The starting design was a 63-residue minibinder that laid two helices against a largely helical face of mammalian Profilin-4.

Target sequence: MSHLQNLLLDTLLGTKHVDSAALIKLQEKTLCVTSPGFSVMPSDVRTLLNGFAKNPLLTRREGLYFKEKDYKCVRADDYSLYAKNENTGVVVVKTNMYLVVATYTAGMYPSVCVEATEKLGEYLRKKGN

Starting binder: NNLSPEEREEARRERETFNEGMGRAVRLAQRLARGSKSPEEKKMYSEFGAEFKASLERAKAAQ

Predicted complex (target, then binder):
């Protein structure tokens, strides 16, 4: 657990293009790890999990209501969900055991946030997680 | 042939920012590996750092 937190905090946040990050355990449907100050409520956890439980076309149509904002879905498939509202965005990557959640805000480059989040997800998958 | 001067400069800034961000991730993972006393954790940080290094190398090859 502590090494996953270090990966989240030191590598994702350390890119300077990730504002906040979290891990959600798929089986338990609970928040596992968060960056400092990232307030993710139980309803937000359910929203993210439901974004992957639905047909991707429906997810793209409905968008994502996360942390009291409506995000337009830019991409949704079985393993990835990208959504944005103006200069803020949410990137979610699904692994065998986790959702990897990252956000970016004004002044941050979404491409960096997306790549960092995807690489953490890819690493977890390679390790069986 | 299709990019304005402004678009070319923005693309340059995005490439530099991406390389810098991925480079930071590599250096942080390497620092964590060096500072860890657990062989298992050292291996994990080294492997994770290699993922970001691969992203950086792929991006540079595309530039």
């Amino acid at each position: 657990m502590s090494h996953l937190q270090n990966l989240l905090l030191d590598t994702l946040l350390g890119t300077k293009h990730v504002d906040s990050a979290a891990l959600i355990k798929l089986q338990e449907k609970t928040l596992c790890v968060t960056s400092p100050g990232f307030s993710v409520m139980p309803s937000d956890v359910r929203t993210l999990l439901n974004g992957f439980a639905k047909n991707p076309l429906l997810t793209r149509r409905e968008g994502l209501y996360f942390k009291e904002k409506d995000y337009k879905c830019v991409r949704a498939d079985d393993y990835s969900l990208y959504a944005k509202n103006e200069n803020t965005g949410v990137v979610v990557v699904k692994t065998n055991m986790y959702l990897v959640v990252a956000t970016y805000t004004a002044g941050m480059y979404p491409s960096v946030c997306v790549e960092a989040t995807e690489k953490l997800g890819e690493y977890l998958r390679k390790k069986g997680n | 042939n299709n990019l304005s001067p402004e678009e070319r400069e923005e693309a340059r800034r995005e490439r530099e920012t991406f390389n810098e961000g991925m480079g930071r991730a590599v250096r942080l993972a390497q620092r964590l590996a060096r500072g860890s006393k657990s062989p298992e954790e050292k291996k994990m940080y080294s492997e994770f750092g290699a993922e970001f290094k691969a992203s950086l190398e792929r991006a540079k090859a595309a530039q």

The binder's first helix ran past the target's loop residues Lys16, His17 and Tyr109 and covered Val112 and Glu115. Its second helix lay across target Leu7, Thr11, Leu120 and Tyr123, with salt bridges along the edge. All structures and binding outcomes here were computed, and none was measured.

## Variant 1: Met22Lys

Met22, on the binder's first helix, rested against target Val112 and Glu115. With lysine there, predicted affinity sank far below the baseline. The model could not place the variant reliably, probably because a charge was costly in a sheltered spot suited to methionine.

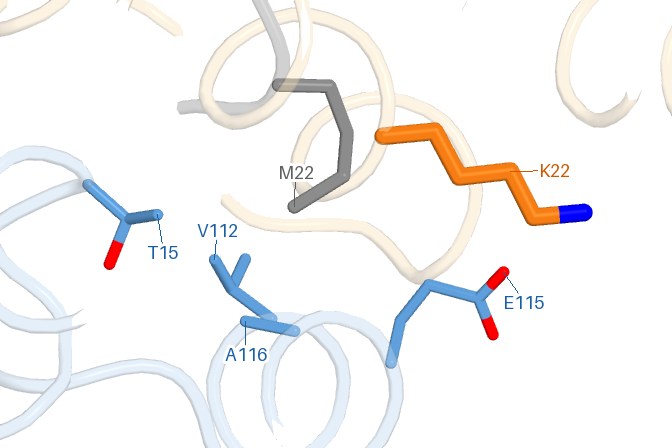
Met22Lys laid onto the earlier pose, with the old side chain gray, the new orange, and target Thr15, Val112, Glu115 and Ala116 blue. Here and below, any dashes link polar atoms that lie close in one sampled model; the description keeps to bonds found in a majority of the models.

## Variant 2: Gly21Tyr

The neighboring binder residue, Gly21, only grazed target Thr15. With Gly21Tyr, modelled affinity fell. No dependable complex emerged, and I suspect the helix passed too close to the target to admit an aromatic ring.

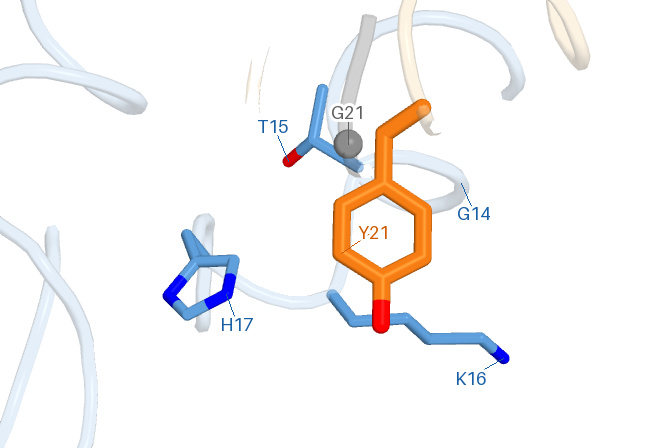
Gly21Tyr beside target Gly14, Thr15, Lys16 and His17.

## Variant 3: Glu14Arg

Glu14, early in the first helix, touched target Tyr109 and hydrogen-bonded to Ser111. The model returned essentially unaltered binding for Glu14Arg. Arginine kept the Tyr109 contact without the hydrogen bond, suggesting that neither that bond nor the charge mattered much.

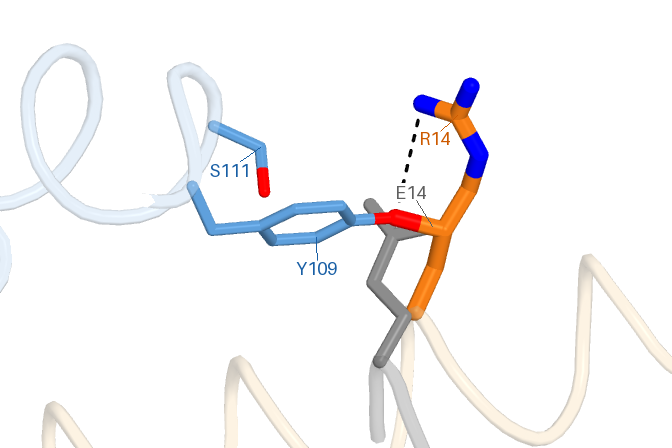
Glu14Arg near target Tyr109 and Ser111.

## Variant 4: Ser55Lys

On the second helix, Ser55 sat against target Glu115 and hydrogen-bonded to it. In silico, the lysine variant's affinity declined relative to the baseline. Its placement was uncertain. Although lysine can pair with glutamate, its long chain probably could not substitute for a compact hydroxyl.

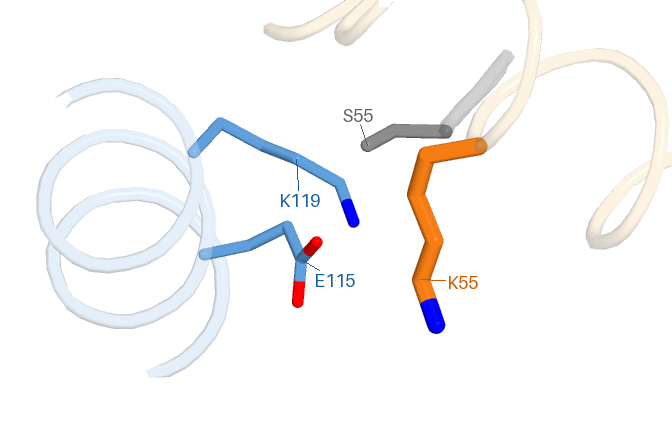
Ser55Lys with target Glu115 and Lys119.

## Variant 5: Leu32Ile

Leu32, late in the first helix, had no consistent target contact. Given Leu32Ile, the variant was expected to roughly equal the baseline. Isoleucine found no steady partner either, which may explain the indifference, though binder Tyr45 gained a hydrogen bond to the backbone of target Leu7.

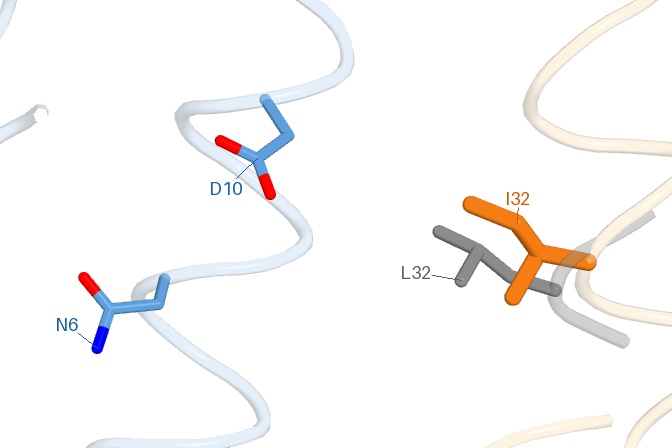
Leu32Ile near target Asn6 and Asp10.

## Variant 6: Glu51Asp

Glu51, on the second helix, leaned on target Lys119 and formed a salt bridge with Lys126, close to the like-charged Glu122. If shortened to aspartate here, the binder was predicted to hold about as strongly. The salt bridge survived, and losing the Lys119 contact perhaps balanced the relief from Glu122.

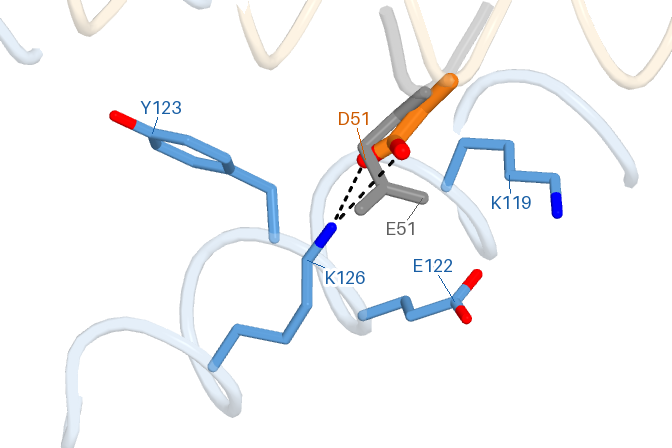
Glu51Asp among target Lys119, Glu122, Tyr123 and Lys126.

## Variant 7: Phe48Asn

Phe48 reached from the second helix into a patch formed by target Thr11, Leu12, Leu120 and Tyr123. The asparagine variant's predicted affinity dropped below the baseline. No convincing arrangement remained, presumably because a small polar amide could not cover that mostly hydrophobic surface.

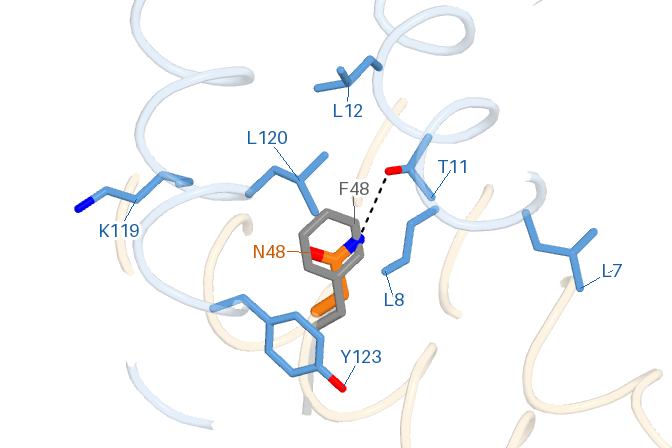
Phe48Asn amid target residues including Thr11, Leu12, Leu120 and Tyr123.

## Variant 8: Ala25Leu

Ala25, on the first helix, brushed target Thr11 and Thr15. With Ala25Leu, computed affinity fell. The binder had no well-defined position, so the light contact probably marked a narrow gap with little space beyond a methyl group.

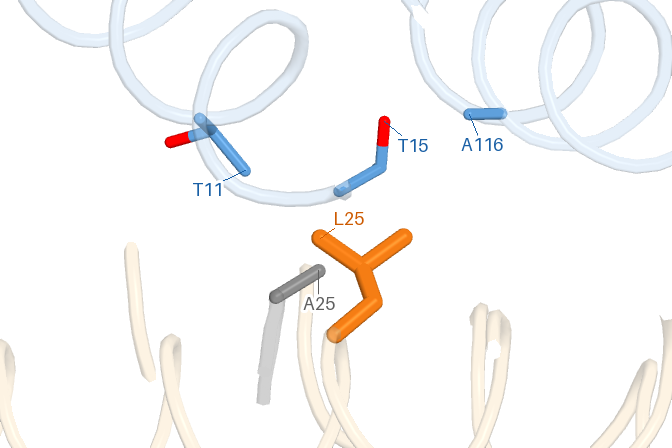
Ala25Leu facing target Thr11, Thr15 and Ala116.

## Variant 9: Thr17Ile

The binder's Thr17, on the first helix, lay against target His17 and Tyr109. The model indicated improved binding for Thr17Ile, which became the baseline. Isoleucine contacted Tyr109, and binder Arg24 gained a hydrogen bond to the backbone of target Thr15. A larger, wholly nonpolar branched side chain likely suited the aromatic ring better.

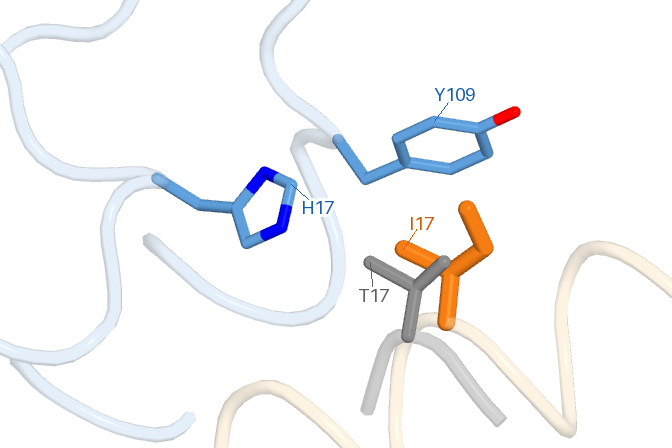
Thr17Ile beside target His17 and Tyr109.

## Variant 10: Tyr45Glu

Tyr45, on the second helix, covered target Leu7. In silico, affinity declined steeply with glutamate in its place. The model settled on no reliable complex, plausibly because a carboxylate made a poor partner for leucine's hydrocarbon.

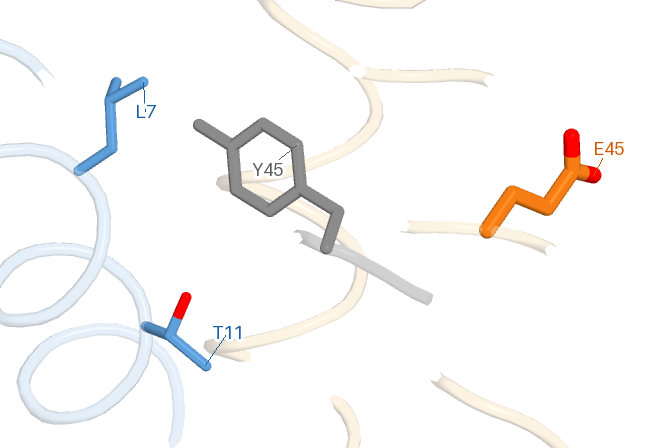
Tyr45Glu laid onto the earlier pose, with target Leu7 and Thr11.

## Variant 11: Ser55Ala

In this baseline, binder Ser55 hydrogen-bonded to target Glu115 and touched both it and Lys119. Given Ser55Ala, the variant was expected to fall short of the baseline. Alanine retained only Lys119, and binder Glu47 and Glu51 lost packing contacts. Since the edit removed just a hydroxyl, the missing hydrogen bond was the likeliest cause.

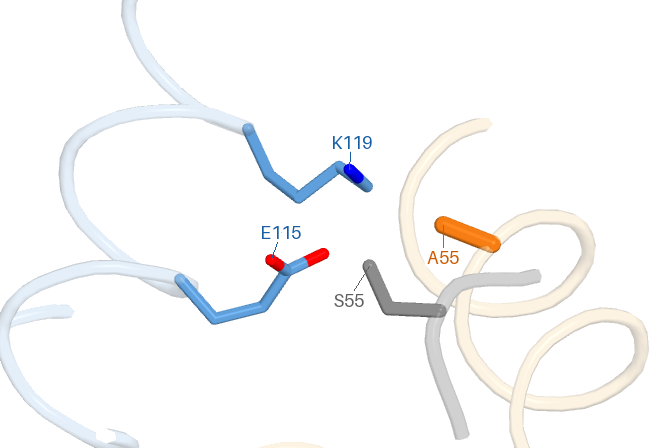
Ser55Ala with target Glu115 and Lys119.

## Variant 12: Tyr45Lys

This edit again replaced the binder tyrosine lying over target Leu7. With lysine there, the binder was predicted to hold far less strongly. Lysine still reached Leu7, but binder Met44 lost target Leu8, and binder Glu47 no longer rested on target Tyr123. Both charges had now fared badly, suggesting a need for a broad, neutral side chain.

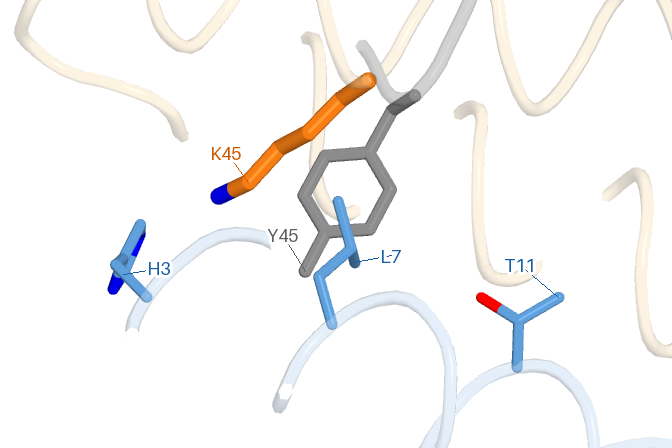
Tyr45Lys near target His3, Leu7 and Thr11.

## Variant 13: Leu28Asn

Leu28, on the first helix, skimmed target Asp10, Thr11 and Gly14. The asparagine variant's predicted affinity stayed about level with the baseline. Asparagine met Asp10 and hydrogen-bonded to its backbone. Other first-helix contacts formed while binder Met44 lost target Leu4 and Leu8, so gains and losses may have cancelled.

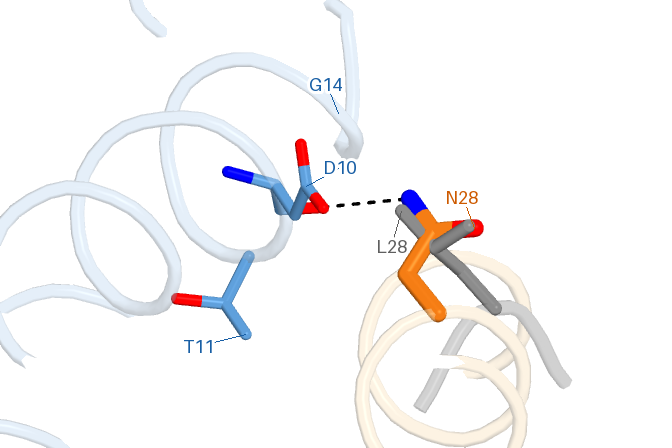
Leu28Asn opposite target Asp10, Thr11 and Gly14.

## Variant 14: Met22His

Binder Met22 was resting on target Glu115 in the baseline. For Met22His, the model reported severely impaired binding. As with lysine, no trustworthy placement resulted. The rigid, polar ring probably could not reproduce methionine's flexible, nonpolar fit.

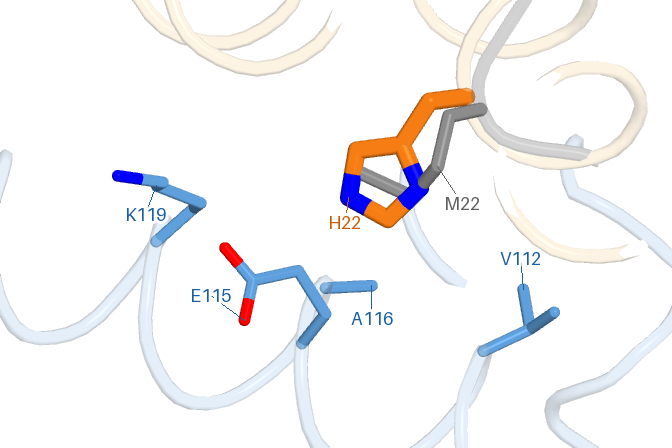
Met22His among target Val112, Glu115, Ala116 and Lys119.

## Variant 15: Phe52Leu

Phe52, on the second helix, contacted target Thr11 and Ala116. Given Phe52Leu, the variant was expected to surpass the baseline by a wide margin, and the edit was kept. Leucine touched target Lys119 instead, and binder Phe48 also reached that residue. Binder Tyr45 and Glu47 gained hydrogen bonds to the target's Leu7 backbone and Tyr123, respectively. Removing the ring may have let the whole helix seat better.

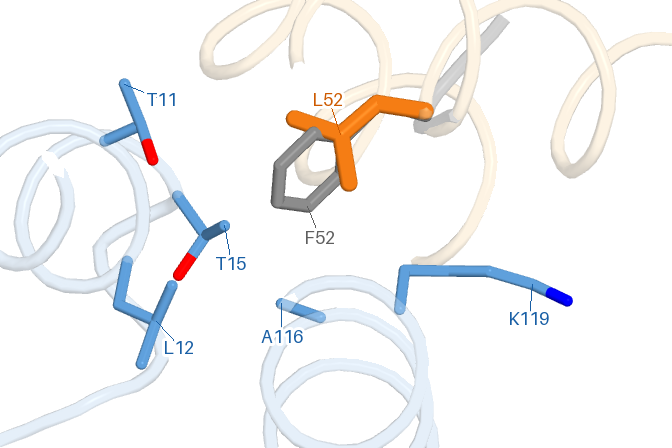
Phe52Leu with target Thr11, Leu12, Thr15, Ala116 and Lys119.

## Variant 16: Leu28Ala

Binder Leu28 still made only glancing contact with target Asp10, Thr11 and Gly14. With Leu28Ala, predicted affinity rose, and this became the baseline. Alanine settled against Asp10 and Thr11, while binder Ala25 and Leu32 gained contact with target Thr11 and Asn6, respectively. The smaller residue probably let the first helix approach more closely, outweighing the loss of binder Arg24's hydrogen bond and of contacts with target Leu4.

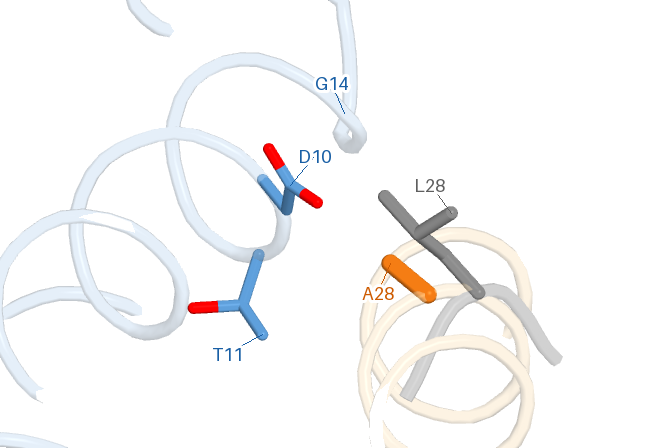
Leu28Ala facing target Asp10, Thr11 and Gly14.

## Variant 17: Ala28Ser

The binder's new Ala28 sat on target Asp10 and Thr11. Given serine instead, the variant was expected to roughly match the baseline, and alanine stayed. Serine kept Thr11 and hydrogen-bonded to the Asp10 backbone, but binder Ala25 and Leu32 each lost a contact. Small size seemed to matter more than polarity.

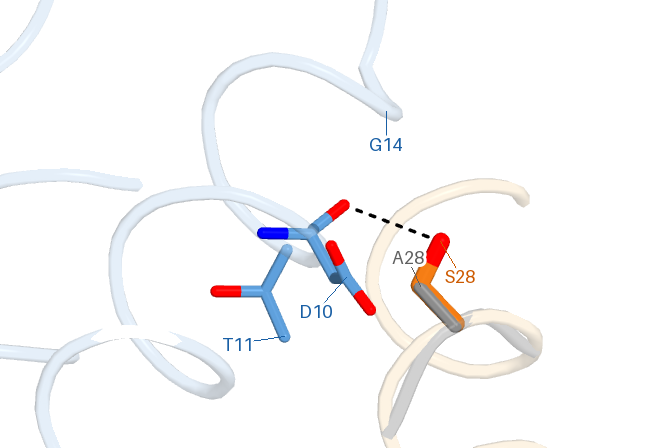
Ala28Ser beside target Asp10, Thr11 and Gly14.

## Variant 18: Glu14Gly

Binder Glu14 lay against target Tyr109. If stripped of this side chain, the binder was predicted to hold about as strongly, so the baseline stood. Glycine scarcely reached Tyr109, which, together with the arginine result, suggested a dispensable contact.

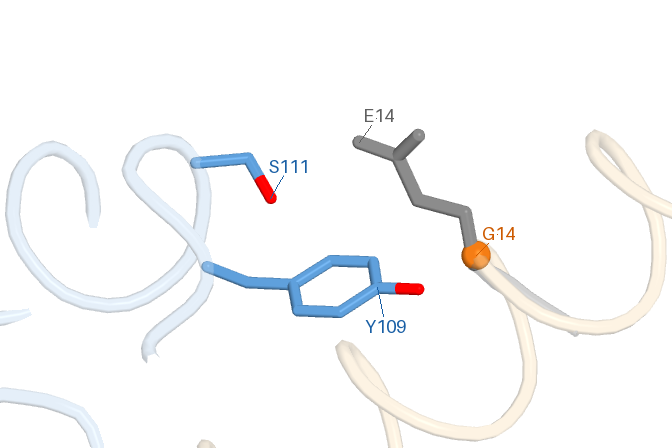
Glu14Gly near target Tyr109 and Ser111.

## The design and its interface

The best design carried Thr17Ile + Leu28Ala + Phe52Leu. It was predicted to bind far better than the start, with a confidently modelled interface.

Final binder: NNLSPEEREEARREREIFNEGMGRAVRAAQRLARGSKSPEEKKMYSEFGAELKASLERAKAAQ

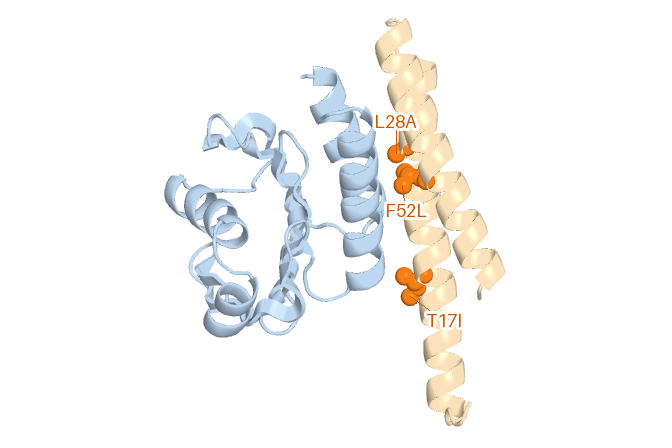
The final complex, with the target pale blue, the binder pale orange, and the Thr17Ile + Leu28Ala + Phe52Leu side chains as orange spheres.

The predictions favored a binder with a hydrophobic core of contacts: Phe48 over target Leu7, Thr11, Leu120 and Tyr123, Tyr45 over target Leu7, and Met22 against target Glu115 and Ala116. Around that core they preferred nonpolar Ile17 beside target Tyr109 and the Ser55 hydroxyl for target Glu115. Binder Phe18 on target Val112 and the salt bridge from binder Glu47 to target Lys127 persisted, though neither residue was varied.

Size mattered too. The models favored leucine over phenylalanine at binder position 52, alanine or serine at 28, and the existing glycine and alanine at 21 and 25, while positions 14, 32 and 51 tolerated the edits tried. They disfavored bulk at 21 or 25, lysine or histidine at 22, either charge at 45, a small polar residue at 48, and loss of the hydroxyl at 55.